# Exploring mutations in a minibinder for a crystallin domain protein

The target is a bacterial beta/gamma crystallin 'Greek key' domain-containing protein.

Target sequence: MLARLALPLLFIAAPAFAQEPMSGAEFEAYATGRTLTYAAEGGVFGTEQYLPGRRVIWAFTDDICKEGSWYEDRDMICFAYEDPSAPQCWKFWREGDGLKAQFEGDPAGTELSEVAQSDEPLRCPGPDVGV

Starting binder sequence: ETVVAIIRRLDDDNYRVTFFYPNGRVTVEDMTRDELEELLSYSAEVIPNRLGDRRFRVKLRLRERLRR

The predicted pose of the binder on its target:
């Protein structure tokens, strides 16, 4: 009898789903003023500095820097760089002390994870990735 | 100038490749092992995961030989 009463506690309506993606406001509060390094499955991918006004400076490892901006679209954070007609949109979550991002065009297969952060500006170009 | 690719193996002979173009466009393409080997013949830089899990990331030199 008591064991049946314990089953409802296991189902505290905790959804089996992943946590909701970050809103634009949550993402802005986390990222602005920081420089974040992201890794893909094969290692360090690139580094992005987040500036006030939802502006960014991005560099792939050992590549030139590119300026861009971001905006919220539904539950996604969308980035526009040289070609604003082809934005790239990502869902972001907090994961541990960092971020995880999934590309909306391939959410199951194209994923980035934050592996480093700094309060310093991005050094373009830089071997400062990965650390 | 430089296209960055993330490569994932789907099964024995099939791979999913995500291309990150210099202008910010991102595309996804599934390809066979033979197509992938041809892709890598252009130029490749494999960057292992620094956390000890090996994956592939490829830096490709797409020449300015545009398709015109």
């Amino acid at each position: 009898m008591l064991a049946r009463l314990a089953l409802p506690l296991l189902f505290i309506a905790a959804p089996a789903f992943a946590q909701e993606p970050m809103s634009g406001a949550e993402f802005e509060a986390y990222a602005t003023g920081r420089t974040l390094t992201y890794a893909a499955e094969g290692g360090v991918f690139g580094t992005e500095q987040y500036l006030p006004g939802r502006r960014v400076i991005w560099a792939f490892t050992d590549d030139i820097c590119k300026e861009g901006s971001w905006y919220e679209d539904r539950d996604m954070i969308c980035f526009a760089y040289e070609d604003p007609s082809a934005p790239q949109c990502w869902k972001f979550w907090r994961e541990g002390d960092g971020l995880k991002a999934q590309f909306e065009g391939d959410p199951a297969g194209t994923e980035l994870s934050e592996v480093a952060q700094s309060d310093e500006p991005l050094r373009c170009p830089g071997p400062d990735v990965g650390v | 100038e430089t296209v960055v690719a993330i490569i994932r193996r789907l099964d024995d002979d099939n791979y999913r490749v995500t291309f990150f173009y210099p202008n910010g466009r991102v595309t996804v393409e599934d390809m066979t092992r033979d197509e992938l080997e041809e892709l890598l013949s252009y130029s490749a830089e494999v960057i292992p995961n620094r956390l000890g899990d090996r994956r592939f990331r490829v830096k490709l030199r797409l020449r300015e030989r545009l398709r015109r």

Every structure and every effect on binding described here is a computed prediction, not a measurement.

## 1. F20G and R55P

What happens when the starting design, our initial reference, receives F20G in strand 2 and R55P in strand 4?

The result is a predicted loss. In the reference, binder Phe20 rests against target Phe45, Phe60 and Trp90, while binder Arg55 touches target Glu41. The candidate cannot be placed reliably on the target. Glycine removes an aromatic ring and proline can disrupt a strand, so either could be responsible. Neither is kept.

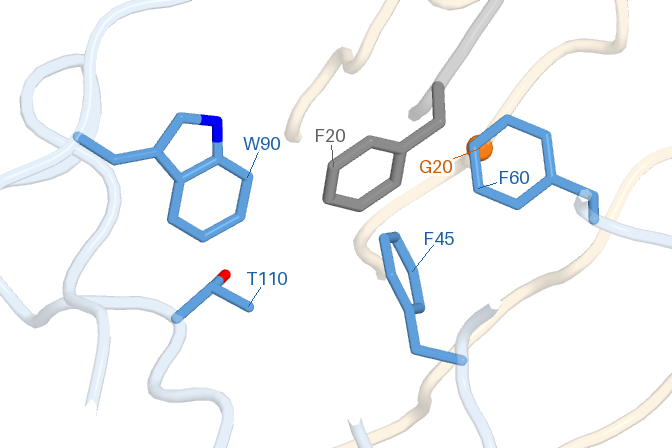
F20G beside target Phe45, Phe60, Trp90 and Thr110, with the old side chain in gray, the new residue in orange and the target's residues in blue. Dashes in these pictures mark polar contacts in a single prediction; the text goes by what most predictions agree on, which may be fewer bonds.

## 2. R8I

How does R8I, in strand 1, compare with the starting design?

It brings a predicted loss and is dropped. Binder Arg8 lies against target Glu41 and Gly109, whereas the isoleucine candidate has no dependable bound arrangement. A long, positive side chain probably suits this acidic neighborhood better than a branched hydrocarbon.

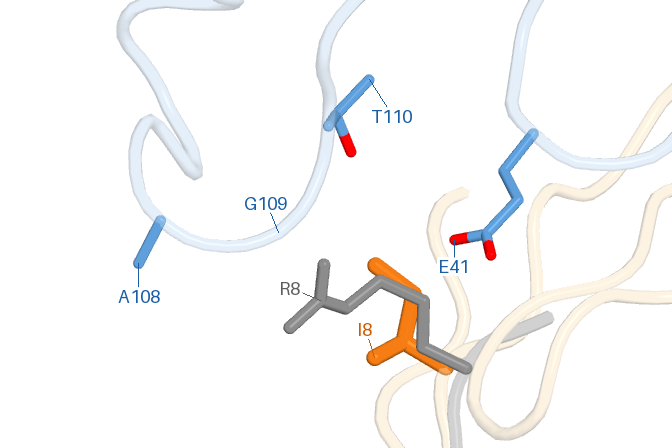
R8I with target Glu41, Ala108, Gly109 and Thr110.

## 3. I6F and V26A

What comes of pairing I6F in strand 1 with V26A in strand 3?

The pair gives a predicted gain and becomes the reference. Binder Phe6 keeps isoleucine's contacts with target Ala40 and Phe45 and also reaches Gly109, Thr110 and Leu112. Binder Ala26 still meets target Gln88 and Phe103, as valine does.

Elsewhere, packing spreads while some polar links disappear, including the salt bridge from binder Arg16 to target Asp106. The ring plausibly fills a largely nonpolar patch more completely, but this candidate cannot separate the two mutations.

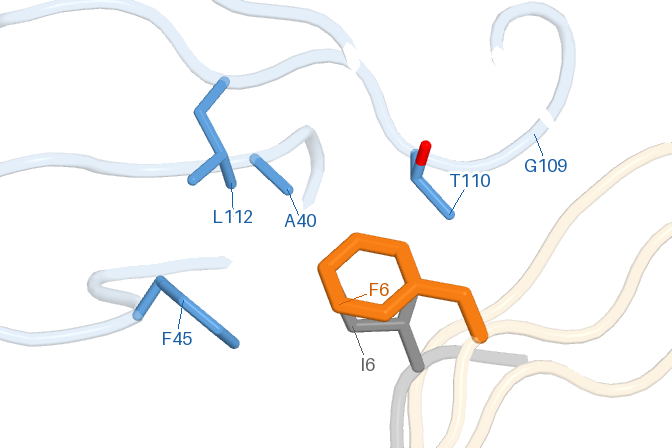
I6F among target Ala40, Phe45, Gly109, Thr110 and Leu112.

## 4. R8E

What does reversing a charge in strand 1 with R8E do?

A large predicted loss follows, so arginine stays. In the reference, binder Arg8 now forms a salt bridge with target Asp106 and touches Ala108 and Gly109. With glutamate, no trustworthy complex emerges. A likely reason is that attraction to the aspartate turns into repulsion.

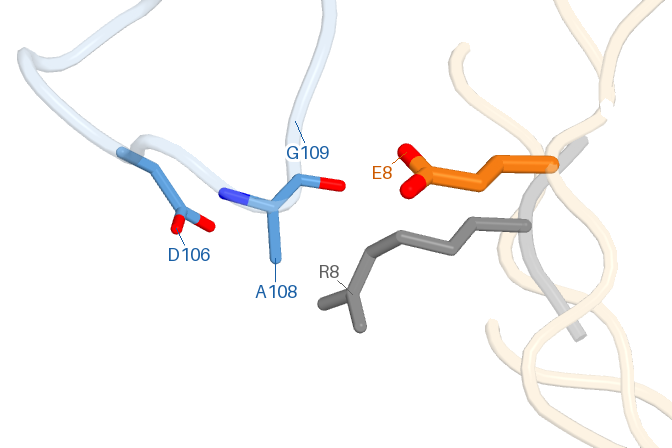
R8E near target Asp106, Ala108 and Gly109.

## 5. F6V

How does the binder fare with F6V, a smaller side chain in strand 1?

This candidate shows a predicted loss. Binder Phe6 spans target Ala40, Phe45, Gly109, Thr110 and Leu112, but valine reaches only Thr110. A backbone hydrogen bond returns between binder Asn23 and target Asp83, apparently without making up the difference. Phenylalanine is retained, and because binder Ala26 is unchanged, the comparison supports a contribution from the ring itself.

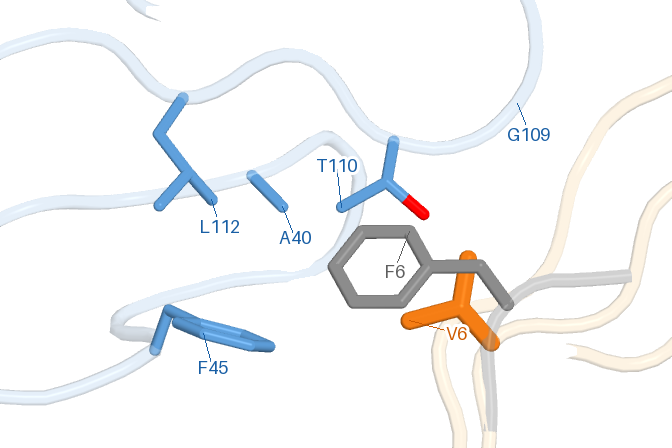
F6V with target Ala40, Phe45, Gly109, Thr110 and Leu112.

## 6. N23K and A26Y

What is the effect of N23K, in a loop, together with A26Y in strand 3?

Together they produce a predicted loss, and the reference stands. Binder Lys23 still touches target Glu82, but the backbone hydrogen bond at this position shifts from Glu82 to Asp83. Binder Tyr26 keeps target Phe103 and trades Gln88 for Ala86.

Binder Arg25 gains a salt bridge to target Asp83, while binder Val28 loses contact with target Gly105. The bulky tyrosine may shift how the strand sits, though the lysine could also matter.

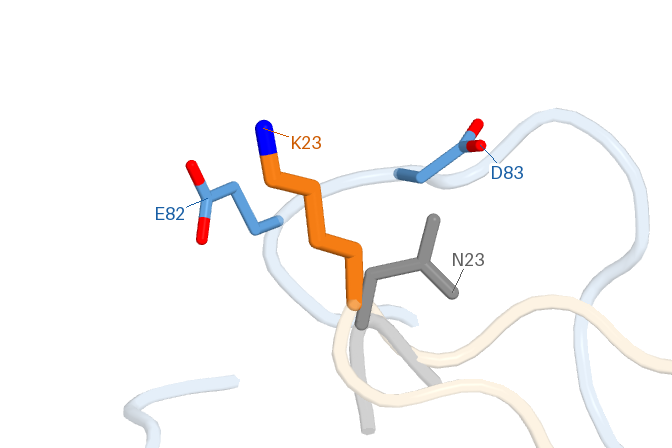
N23K beside target Glu82 and Asp83.

## 7. V3A

Where does V3A, in strand 1, leave the design?

It yields a predicted gain and is carried forward. Neither valine nor alanine at binder position 3 makes lasting contact with the target, so the contacts do not explain the result.

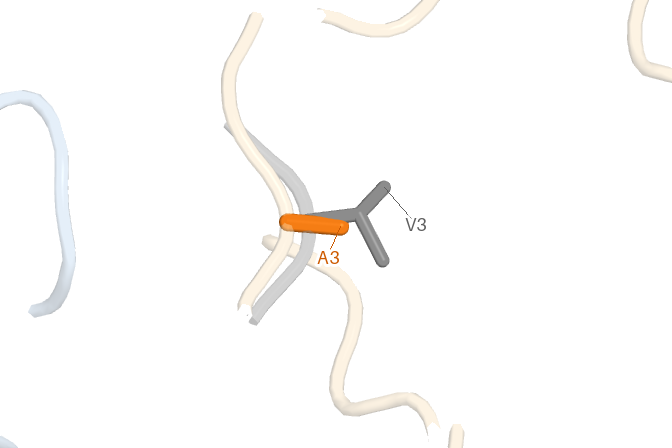
V3A, with no target residue near enough to be drawn.

## 8. F20T and A26T

What if threonine enters strands 2 and 3 through F20T and A26T?

The predicted loss is large, and both are discarded. Binder Phe20 now nestles among target Phe45, Phe60, Gln88, Trp90, Phe103 and Thr110, with binder Ala26 also against target Gln88 and Phe103. The candidate's position on the target is uncertain. Small, polar threonine seems a poor substitute for a ring in this aromatic cluster, although the two mutations are not separated here.

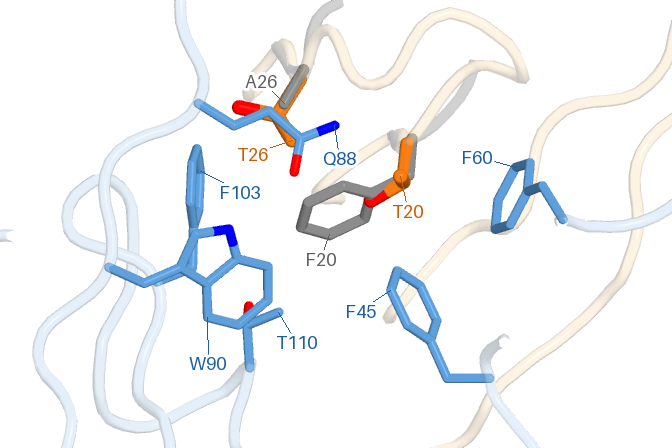
F20T and A26T laid onto the reference's pose, with target Phe45, Phe60, Gln88, Trp90, Phe103 and Thr110.

## 9. N23S

How does the design respond to the loop mutation N23S?

A predicted gain makes this candidate the reference. Going into this comparison, binder Asn23 touches target Glu82 but lacks its earlier backbone hydrogen bond. Serine keeps the contact and restores that bond between the backbones. Its smaller side chain may help the loop settle against the target.

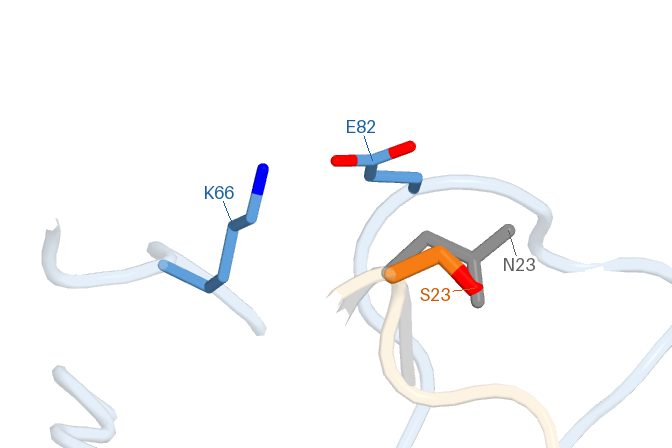
N23S near target Lys66 and Glu82.

## 10. F20T

What does F20T, in strand 2, do by itself?

Alone, it causes a large predicted loss and is not adopted. Binder Phe20 engages target Phe45, Phe60, Trp90 and Phe103, along with Gln88 and Thr110, while the threonine candidate finds no convincing placement. This loss needs no change at binder position 26, which suggests that the ring anchors the interface.

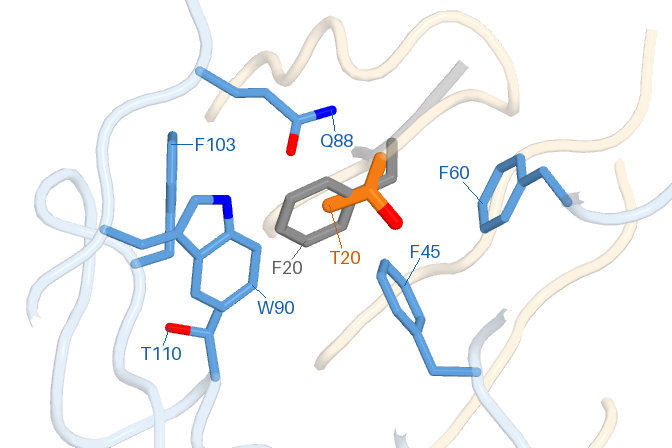
F20T overlaid on the reference's pose, amid target Phe45, Phe60, Gln88, Trp90, Phe103 and Thr110.

## 11. R8E

How does R8E behave now that the reference includes V3A and N23S?

Again there is a large predicted loss, and arginine remains. This time the contacts can be read: binder Glu8 still touches target Ala108 and Gly109, but puts a negative charge beside Asp106 in place of the salt bridge. Binder Thr18 also loses its packing against target Thr110. With the contacts at position 8 otherwise preserved, charge is the likeliest explanation.

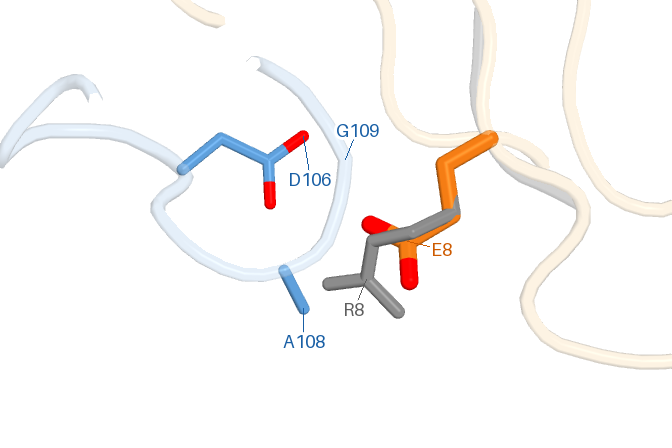
R8E alongside target Asp106, Ala108 and Gly109.

## 12. F6L

What follows when F6L replaces the strand 1 ring with leucine?

The candidate suffers a large predicted loss and is set aside. Binder Leu6 holds on to target Ala40 and Phe45 but misses Gly109, Thr110 and Leu112. Binder Thr2 also parts from target Thr61, although polar links return elsewhere, including the salt bridge from binder Arg16 to target Asp106.

Isoleucine, valine and leucine each cover only part of this patch, suggesting that the ring's reach and flat shape matter beyond hydrophobicity alone.

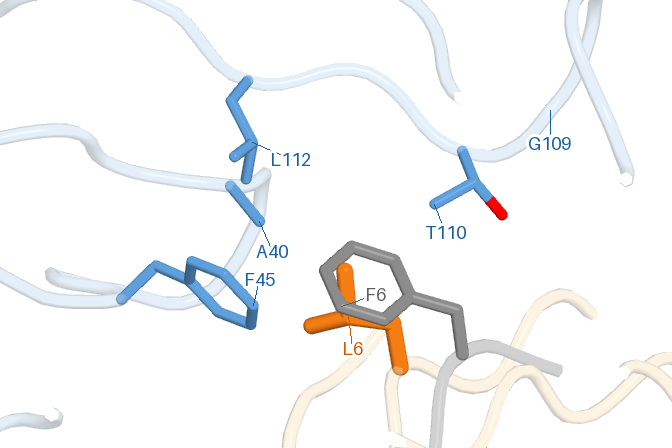
F6L among target Ala40, Phe45, Gly109, Thr110 and Leu112.

## 13. V28Q

Which way does V28Q, in strand 3, move the prediction?

It leads to a predicted loss, so valine is kept. Binder Val28 leans on target Gly105, whereas glutamine hydrogen-bonds to that residue's backbone. Binder Pro22 picks up target Phe60, but binder Thr18 and Ala26 lose packing against target Thr110 and Gln88, respectively. The new bond may not repay the disturbance to nearby packing.

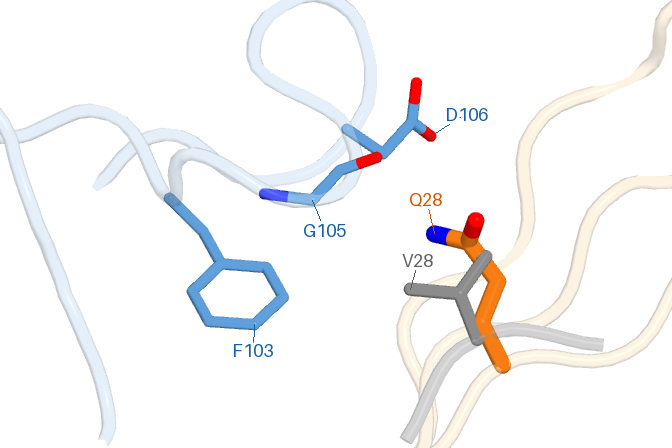
V28Q with target Phe103, Gly105 and Asp106.

## 14. F20P and V28S

How do F20P in strand 2 and V28S in strand 3 perform together?

They give a large predicted loss, leaving the reference unchanged. There, binder Phe20 fills the target's aromatic cluster and binder Val28 meets target Gly105. No reliable binding geometry is found for the candidate. Proline removes both the ring and a backbone hydrogen-bond donor. Given F20T, that could be enough, but serine's share is unknown.

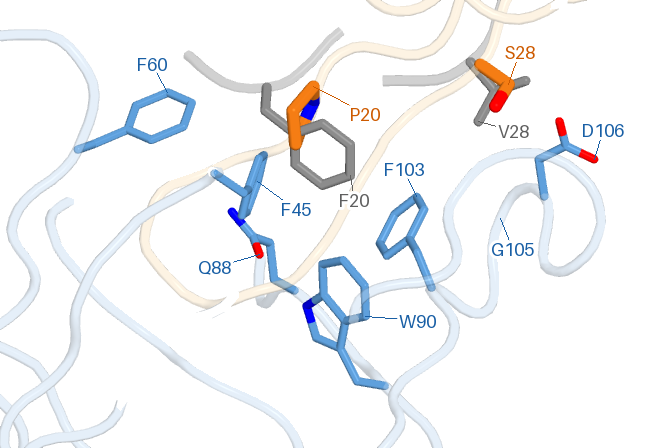
F20P and V28S superimposed on the reference's pose, with target Phe45, Phe60, Gln88, Trp90, Phe103, Gly105 and Asp106.

## 15. R8F and G24A

What results from combining R8F in strand 1 with G24A in strand 3?

A large predicted loss rules the pair out. Binder Phe8 maintains contact with target Ala108 and Gly109 but cannot form arginine's salt bridge to Asp106. Binder Ala24 preserves glycine's backbone hydrogen bond to target Gln88 and adds contact with Tyr81. Elsewhere, binder Thr2 loses target Thr61. The missing positive charge fits the other results at position 8, though the added methyl group at position 24 may contribute.

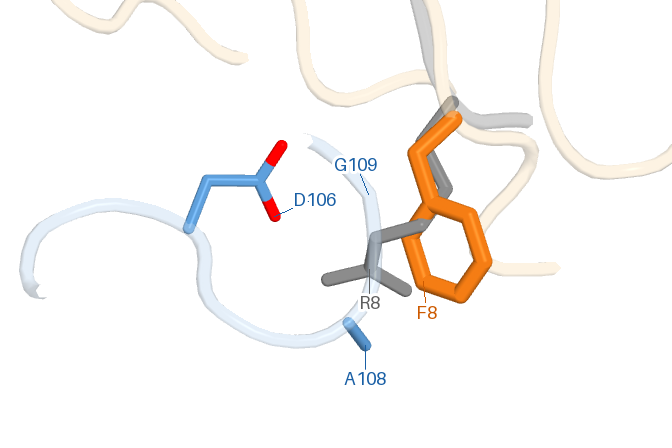
R8F beside target Asp106, Ala108 and Gly109.

## 16. R57Y

How does R57Y, in strand 4, compare with the reference?

The outcome is a predicted loss, and arginine stays. Binder Arg57 rests on target Gly43 and hydrogen-bonds to the backbone of Gly42, Gly43 and Val44. Tyrosine adds contact with target Ala40 but gives up the bond to Gly42, and binder Ala26 loses target Gln88. Arginine's flexibility and multiple donors probably match this stretch of backbone better.

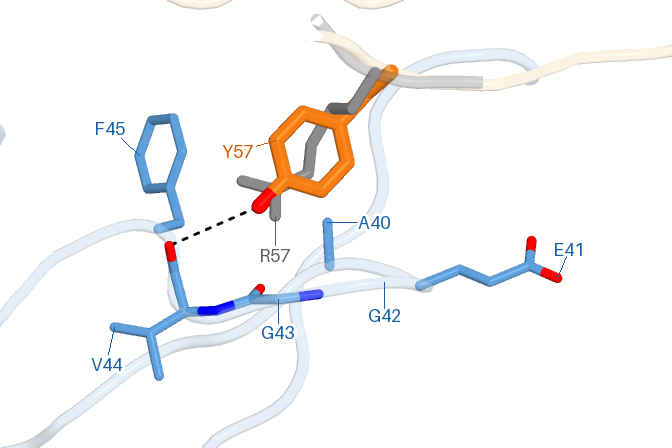
R57Y with target Ala40, Glu41, Gly42, Gly43, Val44 and Phe45.

## The resulting design

The best design overall is candidate 9, which carries V3A, I6F, N23S and V26A. It shows a large predicted gain over the start, and its interface is modelled with confidence.

Final binder sequence: ETAVAFIRRLDDDNYRVTFFYPSGRATVEDMTRDELEELLSYSAEVIPNRLGDRRFRVKLRLRERLRR

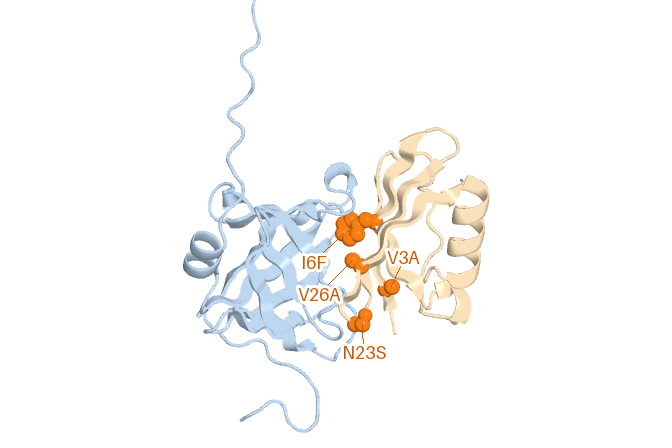
The whole final complex, with the target in pale blue, the binder in pale orange and the side chains that differ from the start as orange spheres.

## What this target wants from a binder

The predictions favor phenylalanine at binder positions 6 and 20. Binder Phe20 sits among target Phe45, Phe60, Trp90 and Phe103, while binder Phe6 stretches from target Ala40 and Phe45 to Gly109, Thr110 and Leu112. They also favor arginine at binder position 8, opposite target Asp106, and at position 57, along the target backbone from Gly42 to Val44.

Around these, the favored binder residues are compact: Ser23 beside target Glu82, Val28 against target Gly105, and Ala3, whose benefit is unexplained. Binder Ala26 fits the modelled interface but is never tested alone.

The predictions argue against replacing either ring with a smaller side chain, removing or reversing the charge at position 8, or introducing glutamine at 28 or tyrosine at 57. An added hydrogen bond or salt bridge is no assurance of a predicted gain, especially when packing is lost along the way.